The starting design is a 76-residue minibinder that lays two helices across a largely loop-built surface of an SMI1/KNR4 family protein from Alcanivorax.

Starting design: QSELERKKRSLIEQLIQLLEKKVQQYIRMYKSFEKRQKNNDDNEEAIQSYKQFLIYQLIRYIFYLLRILVKIEKMQ

Target: MDDLIDLLRERHQGALVALELPDEDRLVEIEEQLLISLPGEYKEFLLTTGDIICGSLEPATVTDDYAHNFLPELAAQAWSQGMPRSLIPVCQAEEGVYAIGQDGQIVFWVPGEGVNEDEDWSSIWQWAREVWLES

A model of the two together, with the target as the first chain:
Amino acid sequence: MDDLIDLLRERHQGALVALELPDEDRLVEIEEQLLISLPGEYKEFLLTTGDIICGSLEPATVTDDYAHNFLPELAAQAWSQGMPRSLIPVCQAEEGVYAIGQDGQIVFWVPGEGVNEDEDWSSIWQWAREVWLES
Amino acid sequence: QSELERKKRSLIEQLIQLLEKKVQQYIRMYKSFEKRQKNNDDNEEAIQSYKQFLIYQLIRYIFYLLRILVKIEKMQ
């Protein structure tokens, strides 16, 4: 975990963009908007990496209400398209949404098709190492 | 001063490239979703809802880039 965060920060590309880390009060506000609790590992991910810009993927943000990747907006859209309410978006991609389940597992959900059974990750940290860092 | 103006121009060119890339990304996302819908359910309401979502997201991205543009123009 600590070496992954170091690698992400080494690759940080925030020259034109400045994101901020949320605090725990902000996460409570986000949970109120979502009407579902964030899994503990997702909270830790947001609290420690939420200001990092890395690669071509743009994980959901919770500190810029007007961002195109603002988490409540991504969630509302994915849920309206049939994503189960128990899944919460982590990162919008071109063909689908990386989403976290209540047990901390990451899946890839494709609008119009459902969860892709060939892809999963046991944690958001595994997803960040294998997908986000390499994007 | 001349160096500052070159830097501002370079940054503005980067913003244009970011916008062009995002537009193309959203076009690909829309076409991919439209194709999947027509092959499966052909749900026109779902296609239009997704199109509206992508247009809304692009507008938010444009406003984000405009905030950056203002910062560039104010550079000393």

The binder's first helix runs from target Leu16 past Glu58 and Glu94 to Pro111, and its second returns from target Gln81 across the loop bearing Asp64 and His68. All structures and effects described here come from computation, and none from experiment. Each design is made from the incumbent, the best design so far, and mutations always refer to the binder.

Design 1 combines F33E and I68M, replacing side chains that rest on target Pro111 and Leu16, respectively. The calculation strongly disfavors it. No reliable binding mode emerges, possibly because a charged glutamate is a poor partner for the nonpolar proline ring.

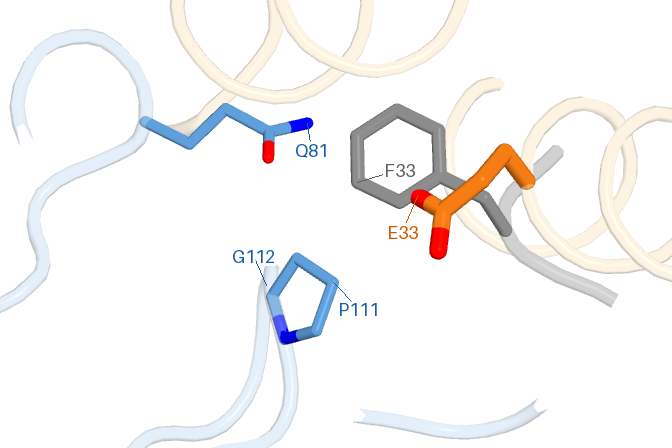
F33E is overlaid on the earlier pose near target Gln81, Pro111 and Gly112, with the old side chain gray, the new one orange and target residues blue. These views use one predicted model apiece and draw its polar contacts as dashes; some don't hold up in repeat predictions, and the text doesn't count them.

Design 2 carries K22A, F33Y and R60F. Binder Lys22 pairs with target Glu58, Phe33 covers the proline, and Arg60 hydrogen-bonds to the target backbone at Asp65 and Ala67. The design ranks far worse and cannot be placed with confidence. Removing two positive anchors from an acidic target is a plausible cause.

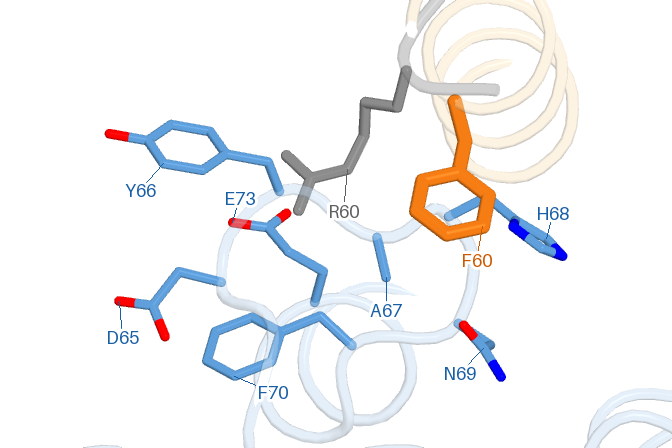
R60F is overlaid on the earlier pose beside target Asp65 through Phe70 and Glu73.

In design 3, Q14M and F53H alter residues that graze target Leu16 and lean on target Gln77, respectively. The pair is computed to be unfavorable. Met14 settles against the leucine, while His53 keeps its glutamine contact and hydrogen-bonds to target Gln92. Despite further gains nearby, binder Met29 leaves target Gln92 and binder Arg36 loses contacts with target Val110 and Pro111, which may outweigh the benefits.

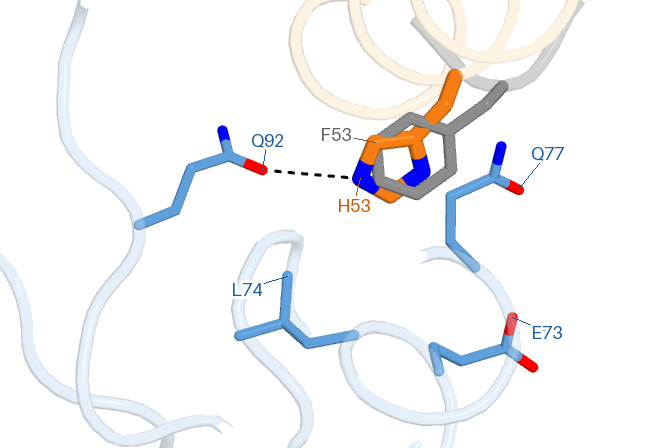
F53H is shown with target Glu73, Leu74, Gln77 and Gln92.

Design 4 introduces F53M and R60P at the contacts with target Gln77 and the His68 loop. It is far inferior by the score, with no dependable complex. Proline cannot supply arginine's hydrogen bonds and probably distorts the second helix.

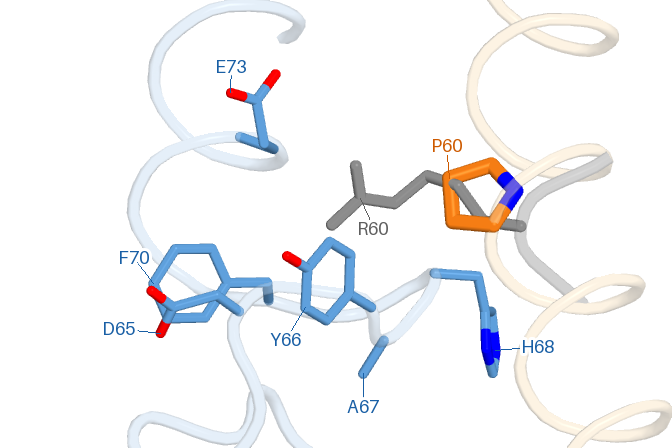
R60P is shown beside target Asp65 through His68.

Design 5 joins Q1S, at a terminus with no steady target contact, to Y50F, where tyrosine lies against target Gln81. The calculation favors it, and it becomes the incumbent. Ser1 stays free and Phe50 meets the same glutamine, so the contacts do not explain the gain.

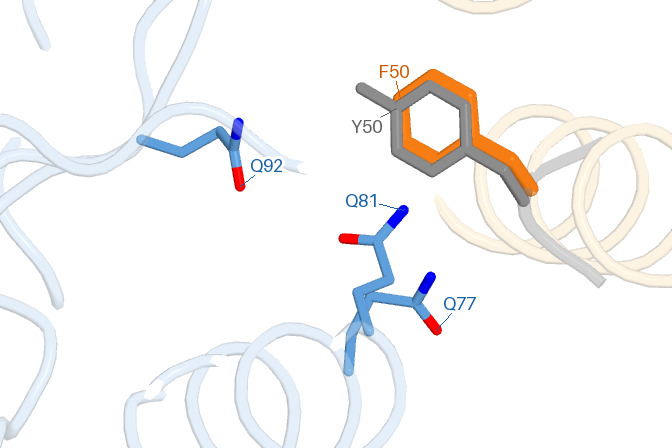
Y50F is shown with target Gln77, Gln81 and Gln92.

Design 6 adds Q37M and Y56K. Binder Gln37 has no lasting partner, and Tyr56 only brushes target Glu73. The mutations are predicted to boost binding and are carried forward. Met37 now lies on target Gly112, and Lys56 forms a salt bridge with target Glu73. Either the added packing or the charge pairing could account for the improvement.

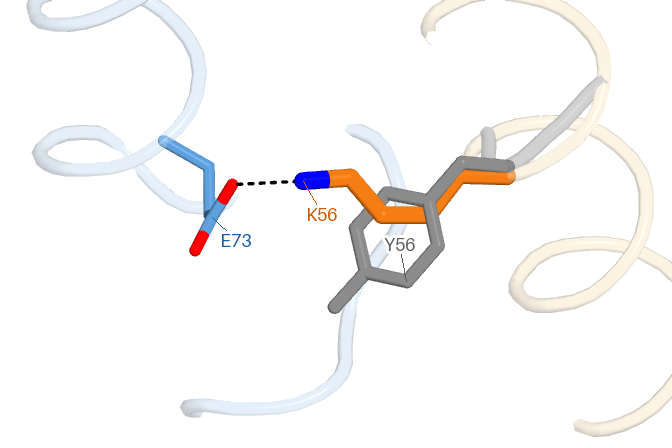
Y56K is shown opposite target Glu73.

Design 7 comprises Y26E, R36N and R60Q. Binder Tyr26 skims target His68. In the incumbent, Arg36 engages target Glu95, Val110, Pro111 and Glu113, while Arg60 holds the target's His68 loop and Glu73. This combination ranks worse. Glu26 makes no steady contact, Asn36 keeps only the hydrogen bond to the target Pro111 backbone, and Gln60 merely rests on target Ala67 and His68. Losing both arginines' salt bridges likely contributes.

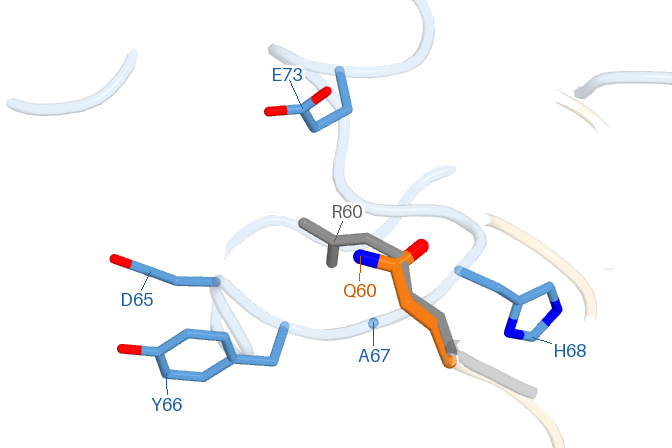
R60Q is shown with target Asp65 through His68 and Glu73.

Design 8 makes F33A, R36K and F50I. The first two positions meet the target around Pro111, and binder Phe50 now lightly touches target Gln77 and Gln81. Binding is predicted to diminish sharply. Ile50 contacts target Gln81, but Ala33 loses the proline and Lys36 only grazes the target, without the salt bridge to Glu95. Positive charge alone may not replace arginine's reach and broad hydrogen-bonding group.

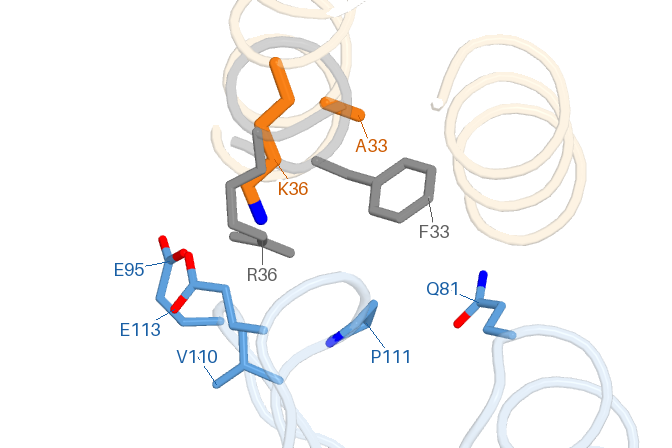
R36K and F33A are shown with target Gln81, Glu95, Val110, Pro111 and Glu113.

In design 9, R36F and R67A replace the arginines paired with target Glu95 and Asp64. The result is computed to be highly unfavorable, and the binder's position becomes uncertain. These widely separated salt bridges may help fix its orientation.

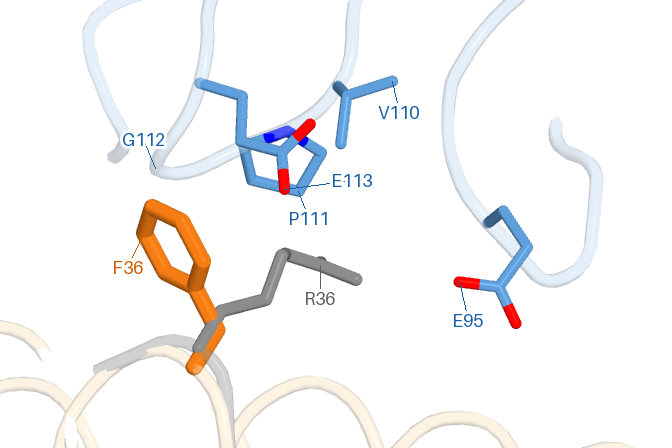
R36F is overlaid on the earlier pose near target Glu95 and Val110 through Glu113.

Design 10 applies F33L and F50Y to the rings lying on target Pro111 and near target Gln77 and Gln81. It ranks far worse, leaving no trustworthy contacts to inspect. Leucine may fit the proline less well than a flat ring does, and restoring Tyr50 may undo the gain of design 5.

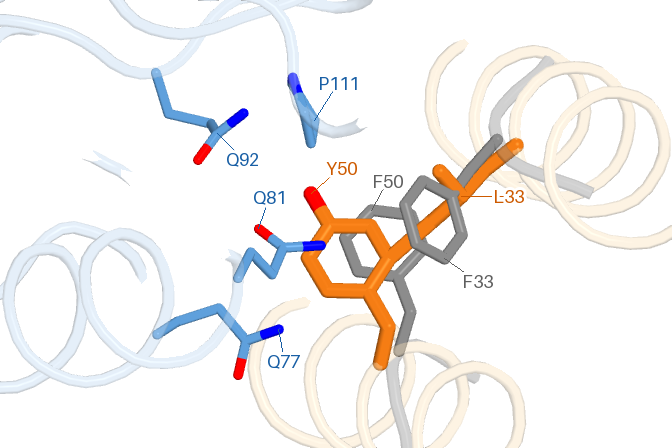
F50Y and F33L are overlaid on the earlier pose with target Gln77, Gln81, Gln92 and Pro111.

Design 11 groups Q25N, R28N and S32G. Binder Gln25 and Arg28 meet target Glu94, the latter through a salt bridge, and Ser32 hydrogen-bonds to target Glu95. The set is heavily disfavored by the calculation and yields no convincing arrangement. The shorter side chains probably miss this acidic loop, and glycine may also weaken the helix.

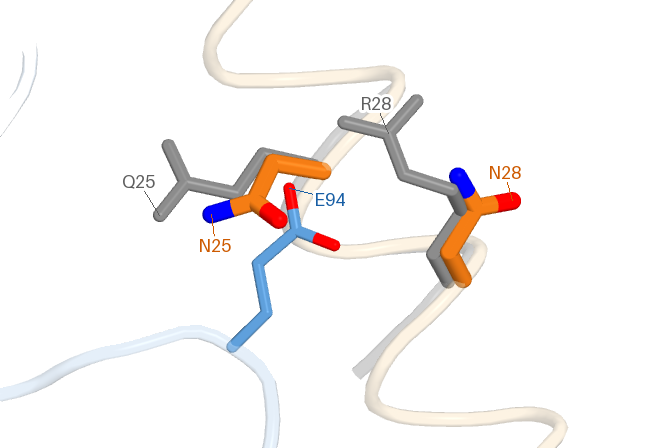
Q25N and R28N are overlaid on the earlier pose beside target Glu94.

Design 12 couples S1Q at the free terminus with I68V, where isoleucine touches target Leu16 and Val17. Its rank is essentially unchanged, and the incumbent stays. Val68 retains only the leucine contact, suggesting some tolerance for a smaller hydrophobic residue.

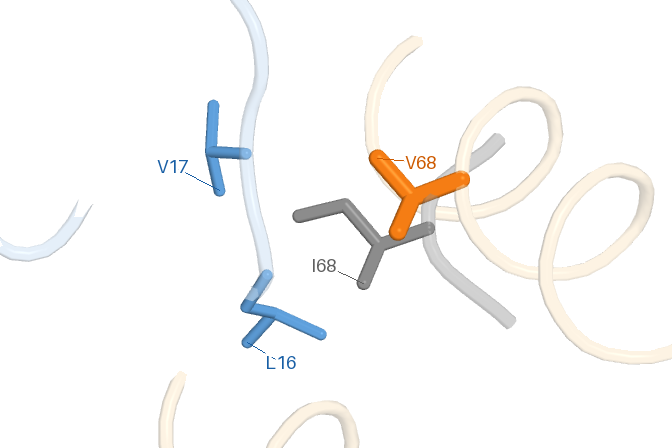
I68V is shown with target Leu16 and Val17.

Design 13 contains R28D, M29Q and F33M, at positions that respectively pair with target Glu94, lie across target Gln92 and Glu94, and cover target Pro111. By the score it is greatly inferior, and its docking is unresolved. Repulsion between the new aspartate and the target glutamate is one likely factor, alongside altered packing.

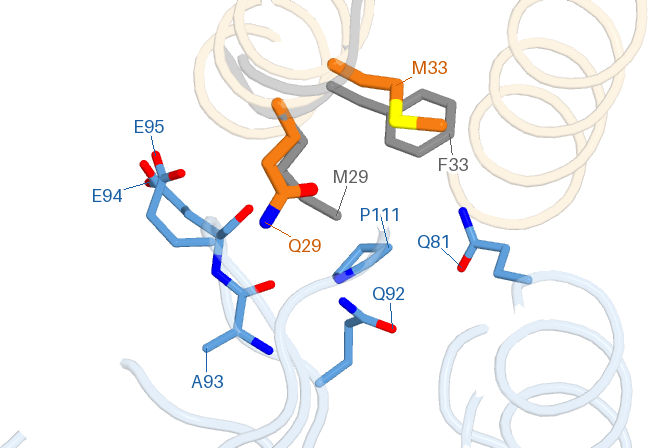
M29Q and F33M are overlaid on the earlier pose near target Gln92 through Glu95 and Pro111.

In design 14, L11D and K56R change the partners of target Leu16 and Glu73. They are predicted to diminish binding severely, and no credible complex results. Since arginine preserves the charge, aspartate beside the hydrophobic leucine is the likelier cause, although neither mutation is tested alone.

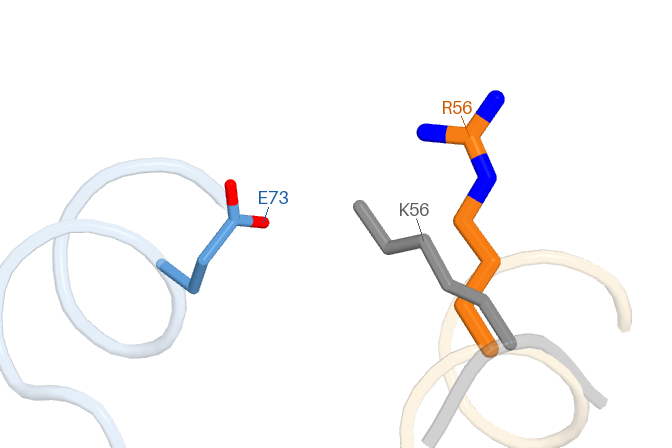
K56R is overlaid on the earlier pose opposite target Glu73.

Design 15 brings together F33H, N40K and Y64E. Binder Phe33 sits on target Pro111, the loop residue Asn40 has no steady partner, and Tyr64 lies against target Val17. The design ranks better and becomes the incumbent. His33 keeps the proline contact and hydrogen-bonds to target Gln81, Lys40 reaches target Gly112, and Glu64 hydrogen-bonds to both the backbone and side chain of target His68. The new bonds plausibly outweigh losses elsewhere, including one from binder Arg60 to the target Tyr66 backbone, but no single mutation can be credited.

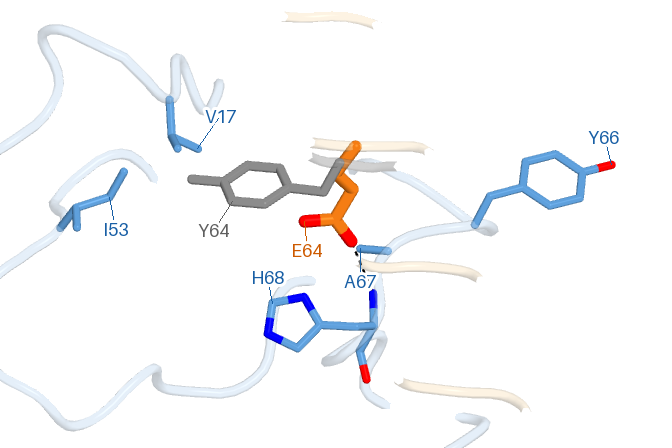
Y64E is shown with target Val17, Ile53 and Tyr66 through His68.

Design 16 combines R9A, L11M and V23I, of whose original residues only Leu11 steadily touches the target, at Leu16. The calculation finds little difference, so the mutations are not retained. Met11 preserves the contact, consistent with a site that accepts more than one hydrophobic shape.

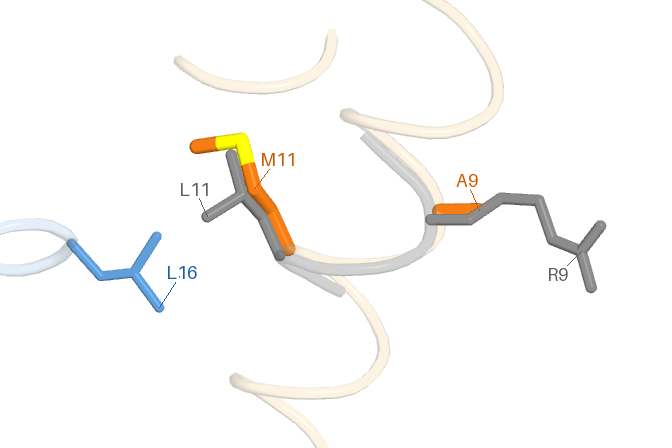
L11M and R9A are shown with target Leu16.

The best design overall is design 15, which carries Q1S, F33H, Q37M, N40K, Y50F, Y56K and Y64E. It ranks far better than the start, and its interface is predicted with confidence.

Final design: SSELERKKRSLIEQLIQLLEKKVQQYIRMYKSHEKRMKNKDDNEEAIQSFKQFLIKQLIRYIFELLRILVKIEKMQ

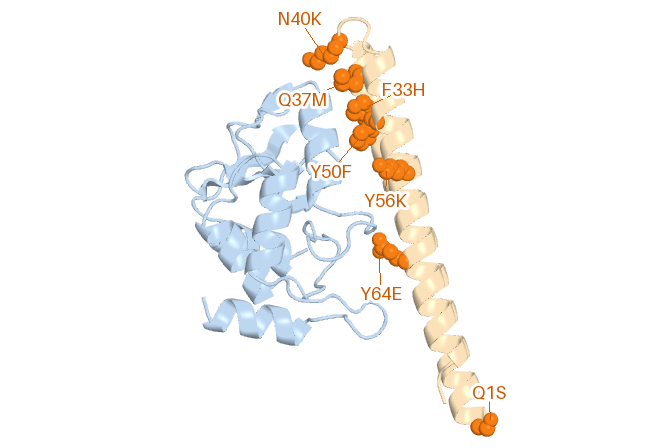
The final complex shows the target in pale blue and the binder in pale orange, with side chains that differ from the start as orange spheres.

The predictions favor a binder that meets this target's acidic residues with long, positive side chains: Lys22 for target Glu58, Arg28 for Glu94, Arg36 for Glu95 and Glu113, Lys56 and Arg60 for Glu73, and Arg67 for Asp64. They also favor hydrogen-bonding partners for the backbone of the target's His68 loop, supplied by binder Gln57, Arg60 and Glu64. Histidine at binder position 33 offers both a ring for target Pro111 and a polar group for target Gln81, while binder Met37 and Lys40 extend to target Gly112. Hydrophobic residues at binder positions 11 and 68 suit the patch around target Leu16.

The calculation disfavors designs that replace the interface arginines, shorten the side chains facing target Glu94 and Glu95, put acidic residues at binder positions 11, 28 or 33, or introduce proline or glycine into the helices. Because every design changes several residues, these preferences for individual positions remain inferences.